# Designing a minibinder for a YbaK domain protein

The target was the YbaK/aminoacyl-tRNA synthetase-associated domain-containing protein from Thomasclavelia.

Target sequence: MEVIEKVLTRLDNLNIDYQLIKHKPVYTINEINQINEIDISFVLKNLFLTDDKKQHYYLVLLKNDQQLDLKKLRKVLKSRRLTFASEEDLNKYLGLKKGAVSPLGILNDHDKIVDVIIDKEIEKMIKIGIHPNINTATIYLSFTDLLKVIESNGNRHCFIELNDNGI

Starting binder, 86 residues: HSGLKLTFVDDDEQVLAEMEQMSPLDILIRVAKFMKALAKFISKKEMARINELLAALEEKLKKGEDPGKAYLDLYKYMRSLYRRLQ

Predicted structure:
């Protein structure tokens, strides 16, 4: 489908300087070695969460090697108990499928119901890699431009410190 | 061991729920980073076991089948190695 083209058009309209890398589907670690290792190190982990009453939705952005500690995040956000949002909610609010969660899905959140939660360690990254909802492409852009996307859509965001263990 | 710092979650259901939101590439990047970090501190036999579990995961990913059990088996084995090294 044309999800990629729609995303790229919106990035172009925001004057974002992104780099698109197309690659083969990756199913083995040996195949990862065919992709520039520096580019892989910038790929974010993106997790879509909700609370136990489905009253609030959070898109959490982490470095890829971090594990999300839901109990710590609950305390930091002062939220109810957190869970991973369903594939139905991913589609409904972000226009995404499981296995392809991406902060660029925020552009589909017309009601601005998703709060973006950003691990502060991401600010230190010289560039950020994200999926455009497929396993055959990666988009690279600056952290500043990622914030521009979030702010242009009008969603709230905040920075958090997860411990280095990322529980 | 002071040079080994990884993050593992004990709740198996949370491990699987997180994995379901990750692309095959995301899953493999995490596994590769865990393996690289562990490689210096584990035996050849332990690394061979990791590679067996990894092959099972990769086969599921290639076939488009549910990778959950294979991922969890690999994750739990690496977690057990990490806990022993602490």
């Amino acid at each position: 489908m044309e999800v990629i083209e729609k995303v790229l058009t919106r990035l172009d309209n925001l004057n974002i300087d992104y780099q698109l890398i197309k690659h083969k589907p990756v199913y083995t670690i040996n195949e990862i070695n065919q992709i520039n290792e520096i580019d892989i190190s910038f790929v974010l982990k993106n997790l879509f969460l909700t609370d136990d009453k489905k009253q609030h939705y959070y898109l959490v952005l982490l470095k890829n090697d971090q594990q999300l500690d839901l109990k710590k995040l609950r305390k930091v956000l002062k939220s109810r108990r957190l869970t991973f949002a369903s594939e139905e909610d991913l589609n409904k609010y972000l226009g995404l499928k499981k296995g392809a969660v991406s902060p660029l899905g925020i552009l589909n959140d017309h009601d601005k119901i998703v709060d973006v939660i950003i691990d502060k360690e991401i600010e230190k990254m010289i560039k950020i890699g994200i999926h455009p909802n497929i396993n055959t492409a990666t988009i690279y852009l600056s952290f500043t431009d990622l914030l521009k996307v979030i702010e242009s859509n009008g969603n709230r965001h905040c920075f958090i410190e997860l411990n280095d263990n990322g529980i | 061991h002071s040079g080994l710092k990884l993050t593992f979650v004990d709740d198996d259901e949370q491990v699987l729920a997180e994995m379901e939101q990750m692309s095959p590439l995301d899953i493999l990047i995490r596994v590769a980073k865990f393996m690289k970090a562990l490689a210096k501190f584990i035996s050849k036999k332990e690394m061979a076991r990791i590679n067996e579990l990894l092959a099972a995961l990769e086969e599921k990913l290639k076939k488009g089948e549910d990778p959950g059990k294979a991922y969890l088996d690999l994750y739990k084995y690496m977690r057990s190695l990490y806990r022993r090294l602490q």

All structures here were predicted, and every verdict on binding was computed from them rather than measured.

## Helices 1 to 3 and the target's loops

The first design combined E20P in binder helix 1 with R30S in helix 2. E20 had formed a backbone hydrogen bond with target G99, while R30 had hydrogen-bonded to target Q67, close to the like charge of target K45. Predicted affinity was essentially unchanged, and the starting binder remained the current lead. Proline kept the backbone bond and rested against target K98, whereas serine only grazed Q67.

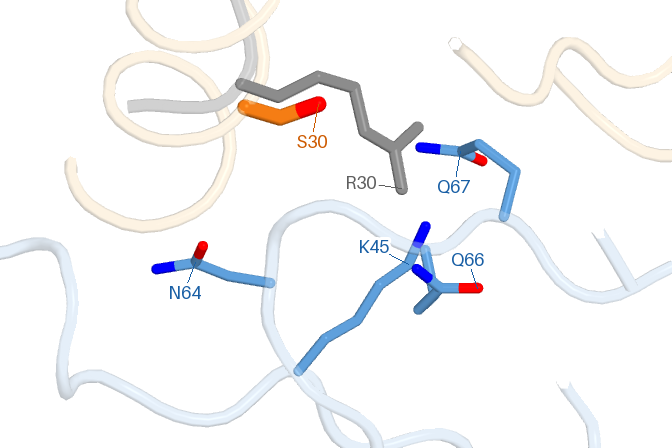
R30S near target K45, N64, Q66 and Q67, with the old side chain gray, the new one orange and target residues blue. Here and below, any dashes link polar atoms that lie close in one sampled model; the text counts only contacts that most of the models share.

K62Q replaced a helix 3 lysine that lay against target Y27. The design was predicted to bind about as well as the current lead and was not kept. Glutamine covered the same ring, suggesting that this contact did not require a charge.

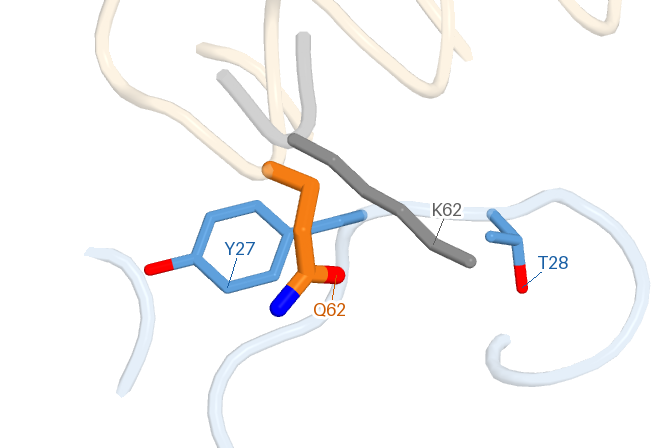
K62Q beside target Y27 and T28.

The next design paired K5Q with Q21L. K5, in the N-terminal loop, had no stable partner, but Q21 in helix 1 had hydrogen-bonded to the backbone of target F48 and A85 and contacted target F48, F84 and V101. The modelled interaction got weaker, and the pair was dropped. Q5 merely brushed target N165. L21 still touched F84 and V101, but a hydrocarbon side chain cannot make glutamine's hydrogen bonds, and their loss was the likelier cause.

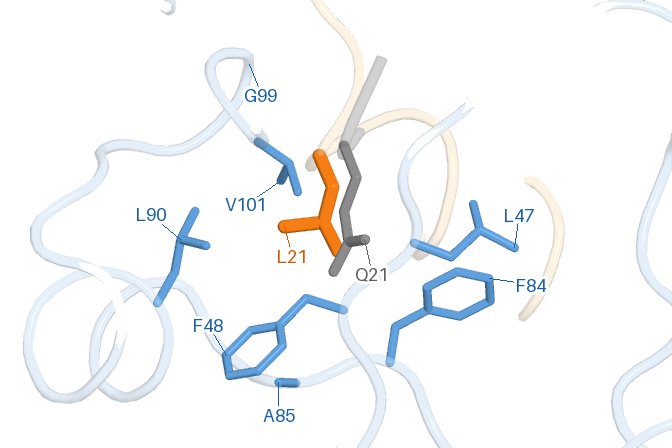
Q21L among target L47, F48, F84, A85 and V101.

E20Q was then tried with I29F, which enlarged a helix 2 residue nestled against target I40, V43 and N64. Binder E20 had held the backbone bond to target G99. Predicted affinity stayed level, so neither substitution was retained. F29 reached further, adding target I32, I38 and H131, while Q20 lost the bond to G99. A gain and a loss may have cancelled.

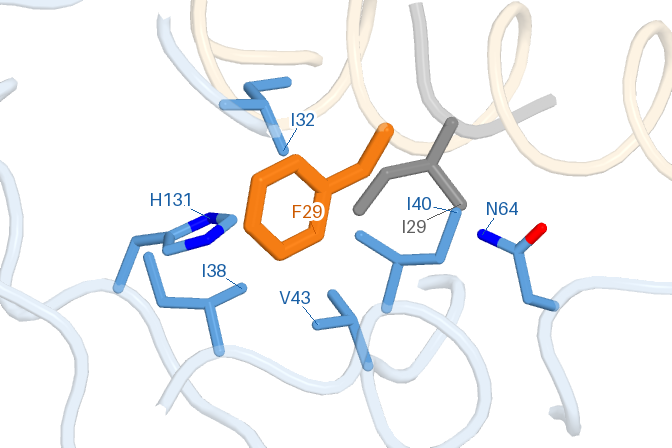
I29F among target I32, I38, I40, V43, N64 and H131.

R30F, on its own, replaced the arginine that bonded to target Q67 near target K45. This substitution was expected to enhance affinity, and the design became the current lead. The phenyl ring lay against Q67, which also gained a hydrogen bond from binder Y75. Relief of repulsion from K45 probably helped, although serine had removed the same charge without benefit when paired with E20P.

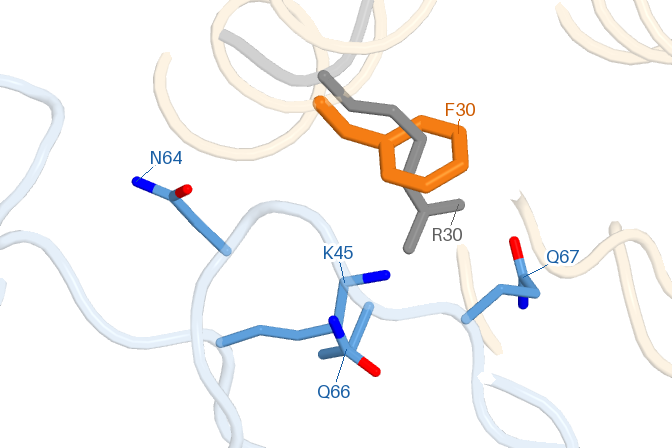
R30F near target K45, N64, Q66 and Q67.

## The N-terminal loop and the turn into helix 2

T7Y and F8W put larger aromatic residues into the binder's N-terminal loop, where T7 had touched target Q67 and F8 had lacked a steady partner. The modelled interaction was about as strong as before, and the current lead stood. Y7 spread across target Q67, L68 and D69 and made a backbone hydrogen bond to target N165, while W8 found no lasting contact. The contacts did not explain why this broader coverage brought no gain.

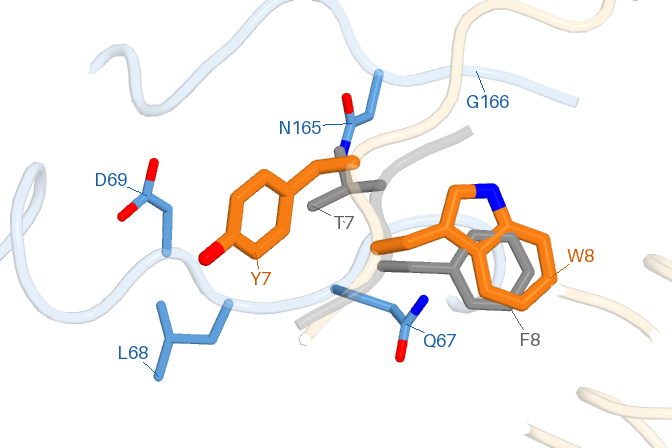
T7Y and F8W near target Q67, L68, D69 and N165.

Another design combined Q21F with M22I. Q21 had bonded to the backbone of target F48 and A85, and M22, in the following loop, had only skimmed target K45 and G99. Predicted affinity decreased sharply, and both substitutions were discarded. F21 contacted target F84, A85, L90 and K98 but made neither hydrogen bond, and I22 leaned on K45. As with leucine, nonpolar contact seemed a poor replacement for the glutamine's bonds, though M22I could have contributed.

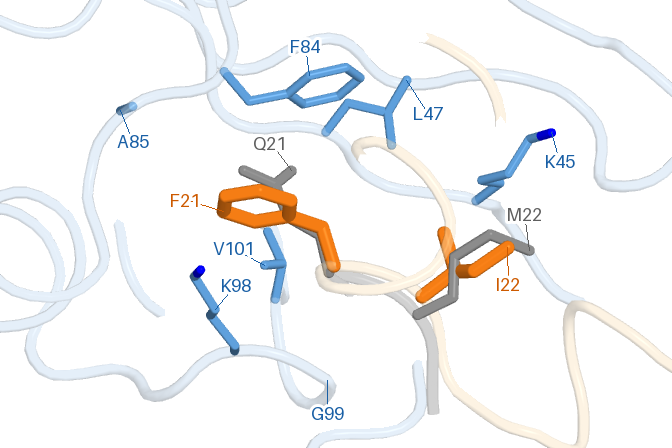
Q21F and M22I near target K45, L47, F84, A85, K98 and G99.

P24I altered the start of binder helix 2, where proline had been in light contact with target V26, Y27 and N135. It was expected to leave affinity much the same and was not adopted. Isoleucine settled against Y27, but proline had done so in other models, so probably little was added.

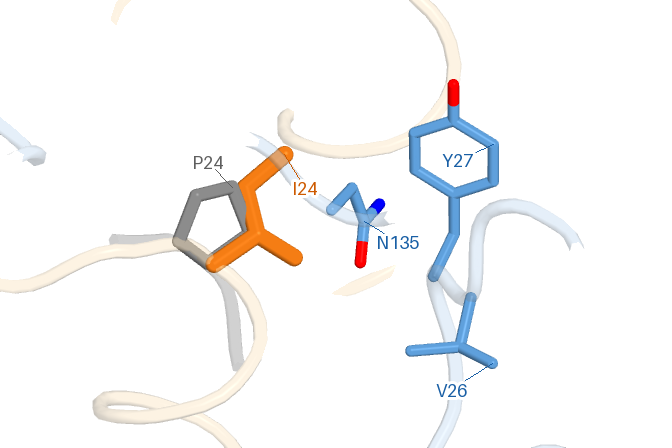
P24I beside target V26, Y27 and N135.

T7S came together with L25E. T7 had rested on target Q67, and L25, in helix 2, on target V26 and I32. The design was predicted to bind no better or worse, leaving the current lead in place. S7 gained a hydrogen bond to the backbone of Q67, and E25 kept V26 but lost I32. New polar contacts, including a salt bridge from binder K36 to target E37, may have offset that loss.

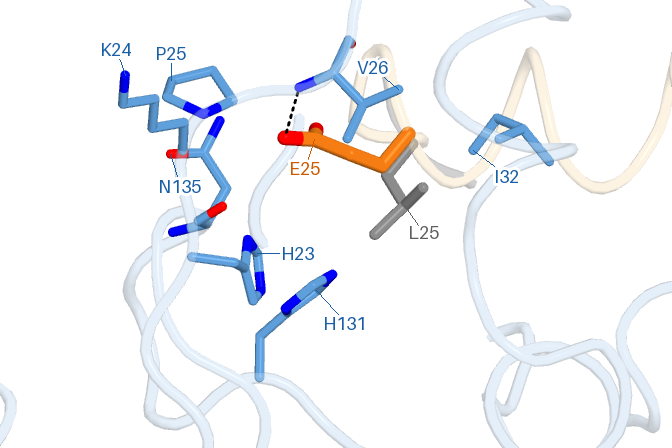
L25E near target H23, V26, I32, H131 and N135.

Q21R was combined with A32M. Q21 had bridged the backbone of target F48 and A85, while the small A32 in helix 2 had touched target I29. The result was expected to be a weaker binder and was set aside. M32 extended to target I32 and I40. R21 bonded to the backbone of target A85 and G99 but not F48, and binder E20 lost its bond to G99. Arginine was perhaps too long to reproduce glutamine's geometry, although the substitutions were not tested separately.

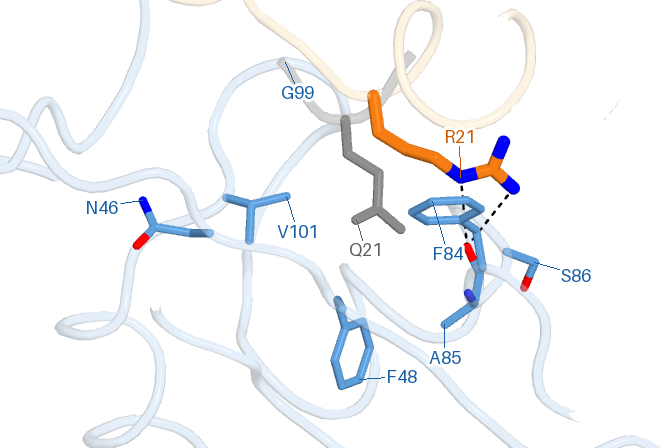
Q21R among target N46, F48, F84, A85, G99 and V101.

## Around the target's N64 to L70 segment

F30L exchanged the binder ring lying on target Q67 for a smaller, aliphatic side chain. Predicted affinity held steady, and F30 stayed. Leucine touched both target D65 and Q67, which suggested that aromaticity was not essential here.

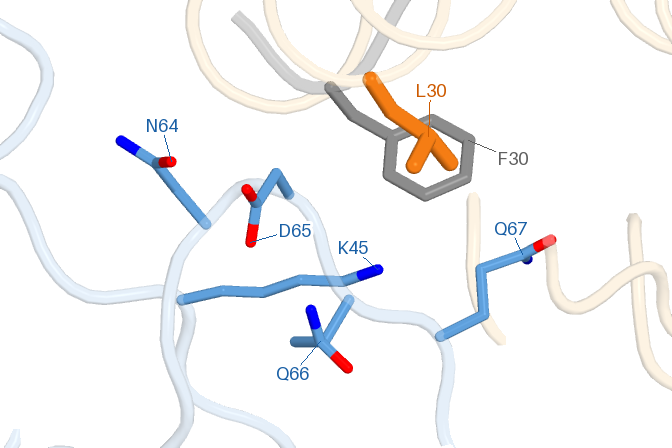
F30L near target K45, D65, Q66 and Q67.

Y75E changed a helix 4 tyrosine that both hydrogen-bonded to and lay against target Q67. The modelled interaction showed no clear change, so the tyrosine was retained. Glutamate preserved a hydrogen bond to Q67, and the backbone of binder T7 and V9 gained bonds to it as well, possibly compensating for the missing ring.

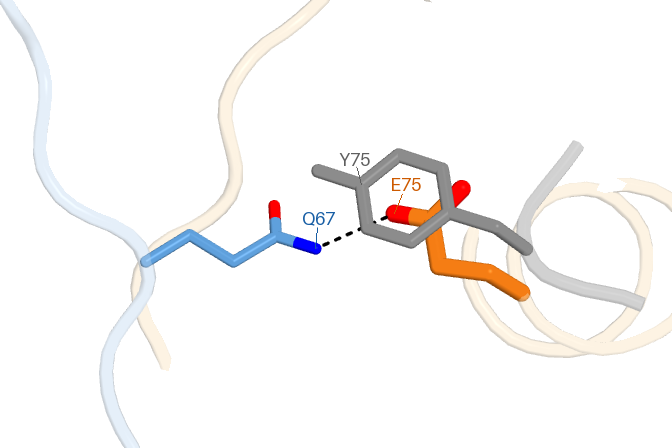
Y75E beside target Q67.

F34R replaced a helix 2 phenylalanine that scarcely reached target D65. This design was predicted to bind better and took over as the current lead. Arginine hydrogen-bonded to the backbone of D65. Its long, flexible side chain apparently turned a marginal contact into a specific one, and its positive charge may also have suited the acidic neighbor.

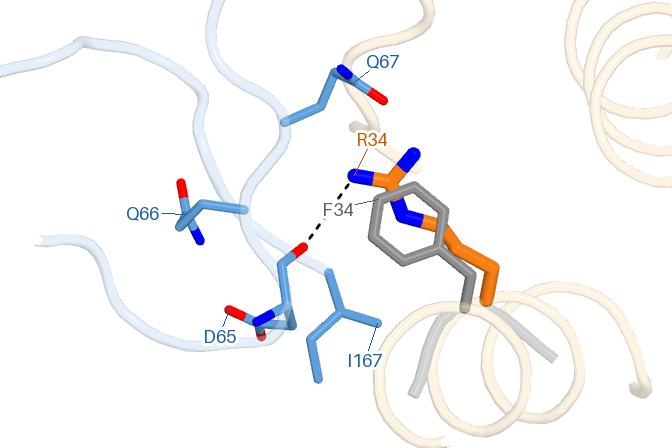
F34R near target D65, Q66, Q67 and I167.

## Helices 1 to 3 from target I29 to L70

M22Y was paired with I29F. In the current lead, binder M22 touched target K45, and binder I29 touched target I40 and N64. The pair was expected to reduce affinity and was not carried forward. Y22 added target L47, and F29 contacted target I32, I38, I40 and V43, but binder E18 lost its packing on K45 and binder E20 its bond to target G99. Tyrosine may have crowded the end of helix 1. I29F had been neutral alongside E20Q, though neither design isolated it.

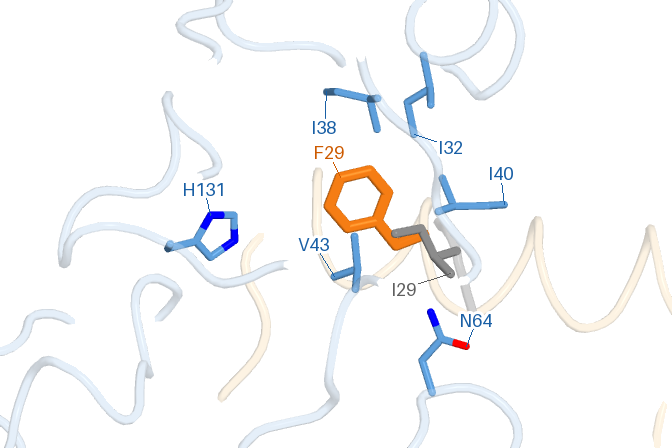
I29F among target I32, I38, I40, V43, N64 and H131.

Q14E and E58Q added a negative charge to binder helix 1 and removed one from helix 3. Q14 had rested against target L70, while E58 had contacted target T28 and hydrogen-bonded to the backbone of target I29. Predicted affinity increased, making this design the current lead. Q58 kept the same contacts, and E14 gained a hydrogen bond to the backbone of L70 despite lying near the like charge of target D69. Carboxylates accept hydrogen bonds well, but the gain could not be assigned to either substitution alone.

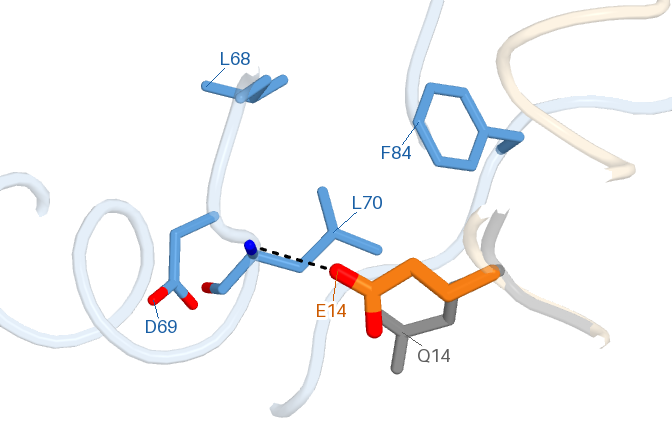
Q14E near target L68, D69, L70 and F84.

F30N put a small polar residue in place of the binder ring, which by then rested on target D65. The design was expected to be an equally strong binder, and the current lead was kept. N30 formed hydrogen bonds with target N64, while binder K33 lost its own bond to that residue. Like leucine, asparagine fitted the idea that shedding arginine's charge mattered more than having a ring.

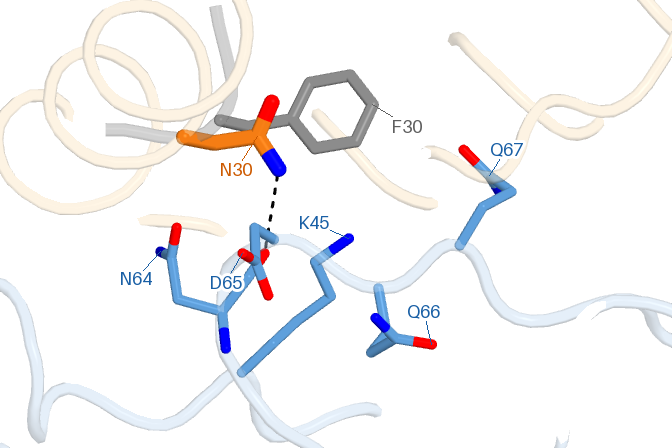
F30N near target K45, N64, D65, Q66 and Q67.

L25M replaced the binder leucine lying against target V26 and I32. Predicted affinity hardly moved, and leucine remained. Methionine touched V26 but not I32, which binder L28 picked up instead, perhaps evening out the exchange.

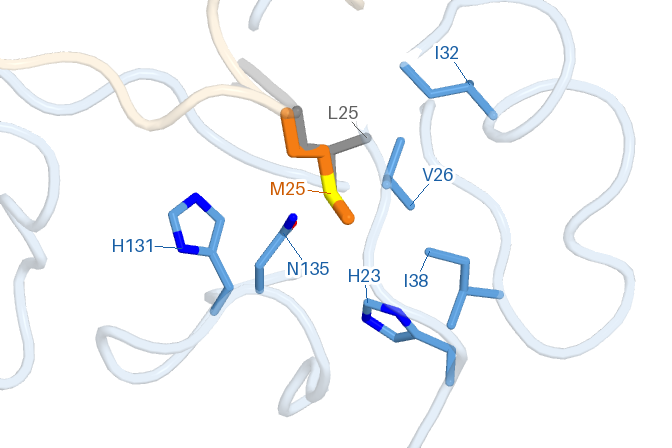
L25M near target H23, V26, I32, I38 and H131.

## What the predictions favor at this interface

The best design carried Q14E, R30F, F34R and E58Q. It was predicted to bind far better than the starting binder, with a confidently modelled interface.

Final sequence: HSGLKLTFVDDDEEVLAEMEQMSPLDILIFVAKRMKALAKFISKKEMARINELLAALQEKLKKGEDPGKAYLDLYKYMRSLYRRLQ

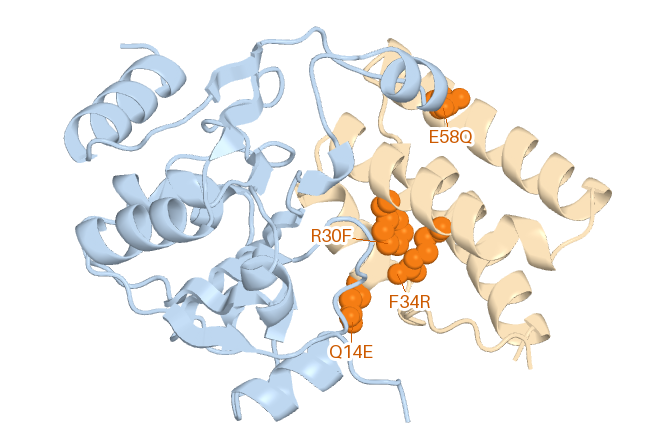
The final complex, with the target pale blue, the binder pale orange and the side chains that differ from the start as orange spheres.

The predictions favored hydrogen bonds to the target's backbone. Glutamine at binder position 21 bonded to target F48 and A85, and every design that replaced it lost predicted affinity, although each carried a second substitution. Arginine at position 34 was favored for reaching target D65. E14 and Q58, supported only as a pair, bonded to target L70 and I29.

Near target K45, the models preferred an uncharged residue at binder position 30, with phenylalanine, leucine and asparagine performing alike, while binder E18 supplied a salt bridge to that lysine. Binder L25, L28, I29, A32 and L54 covered the largely nonpolar surface formed by target V26, I29, I32, I40 and V43. Binder positions 7, 24, 25, 62 and 75 tolerated the changes tried.

The predictions argued against replacing Q21, placing arginine at position 30, or combining bulky rings at positions 22 and 29. Larger side chains often touched more of the target without raising predicted affinity.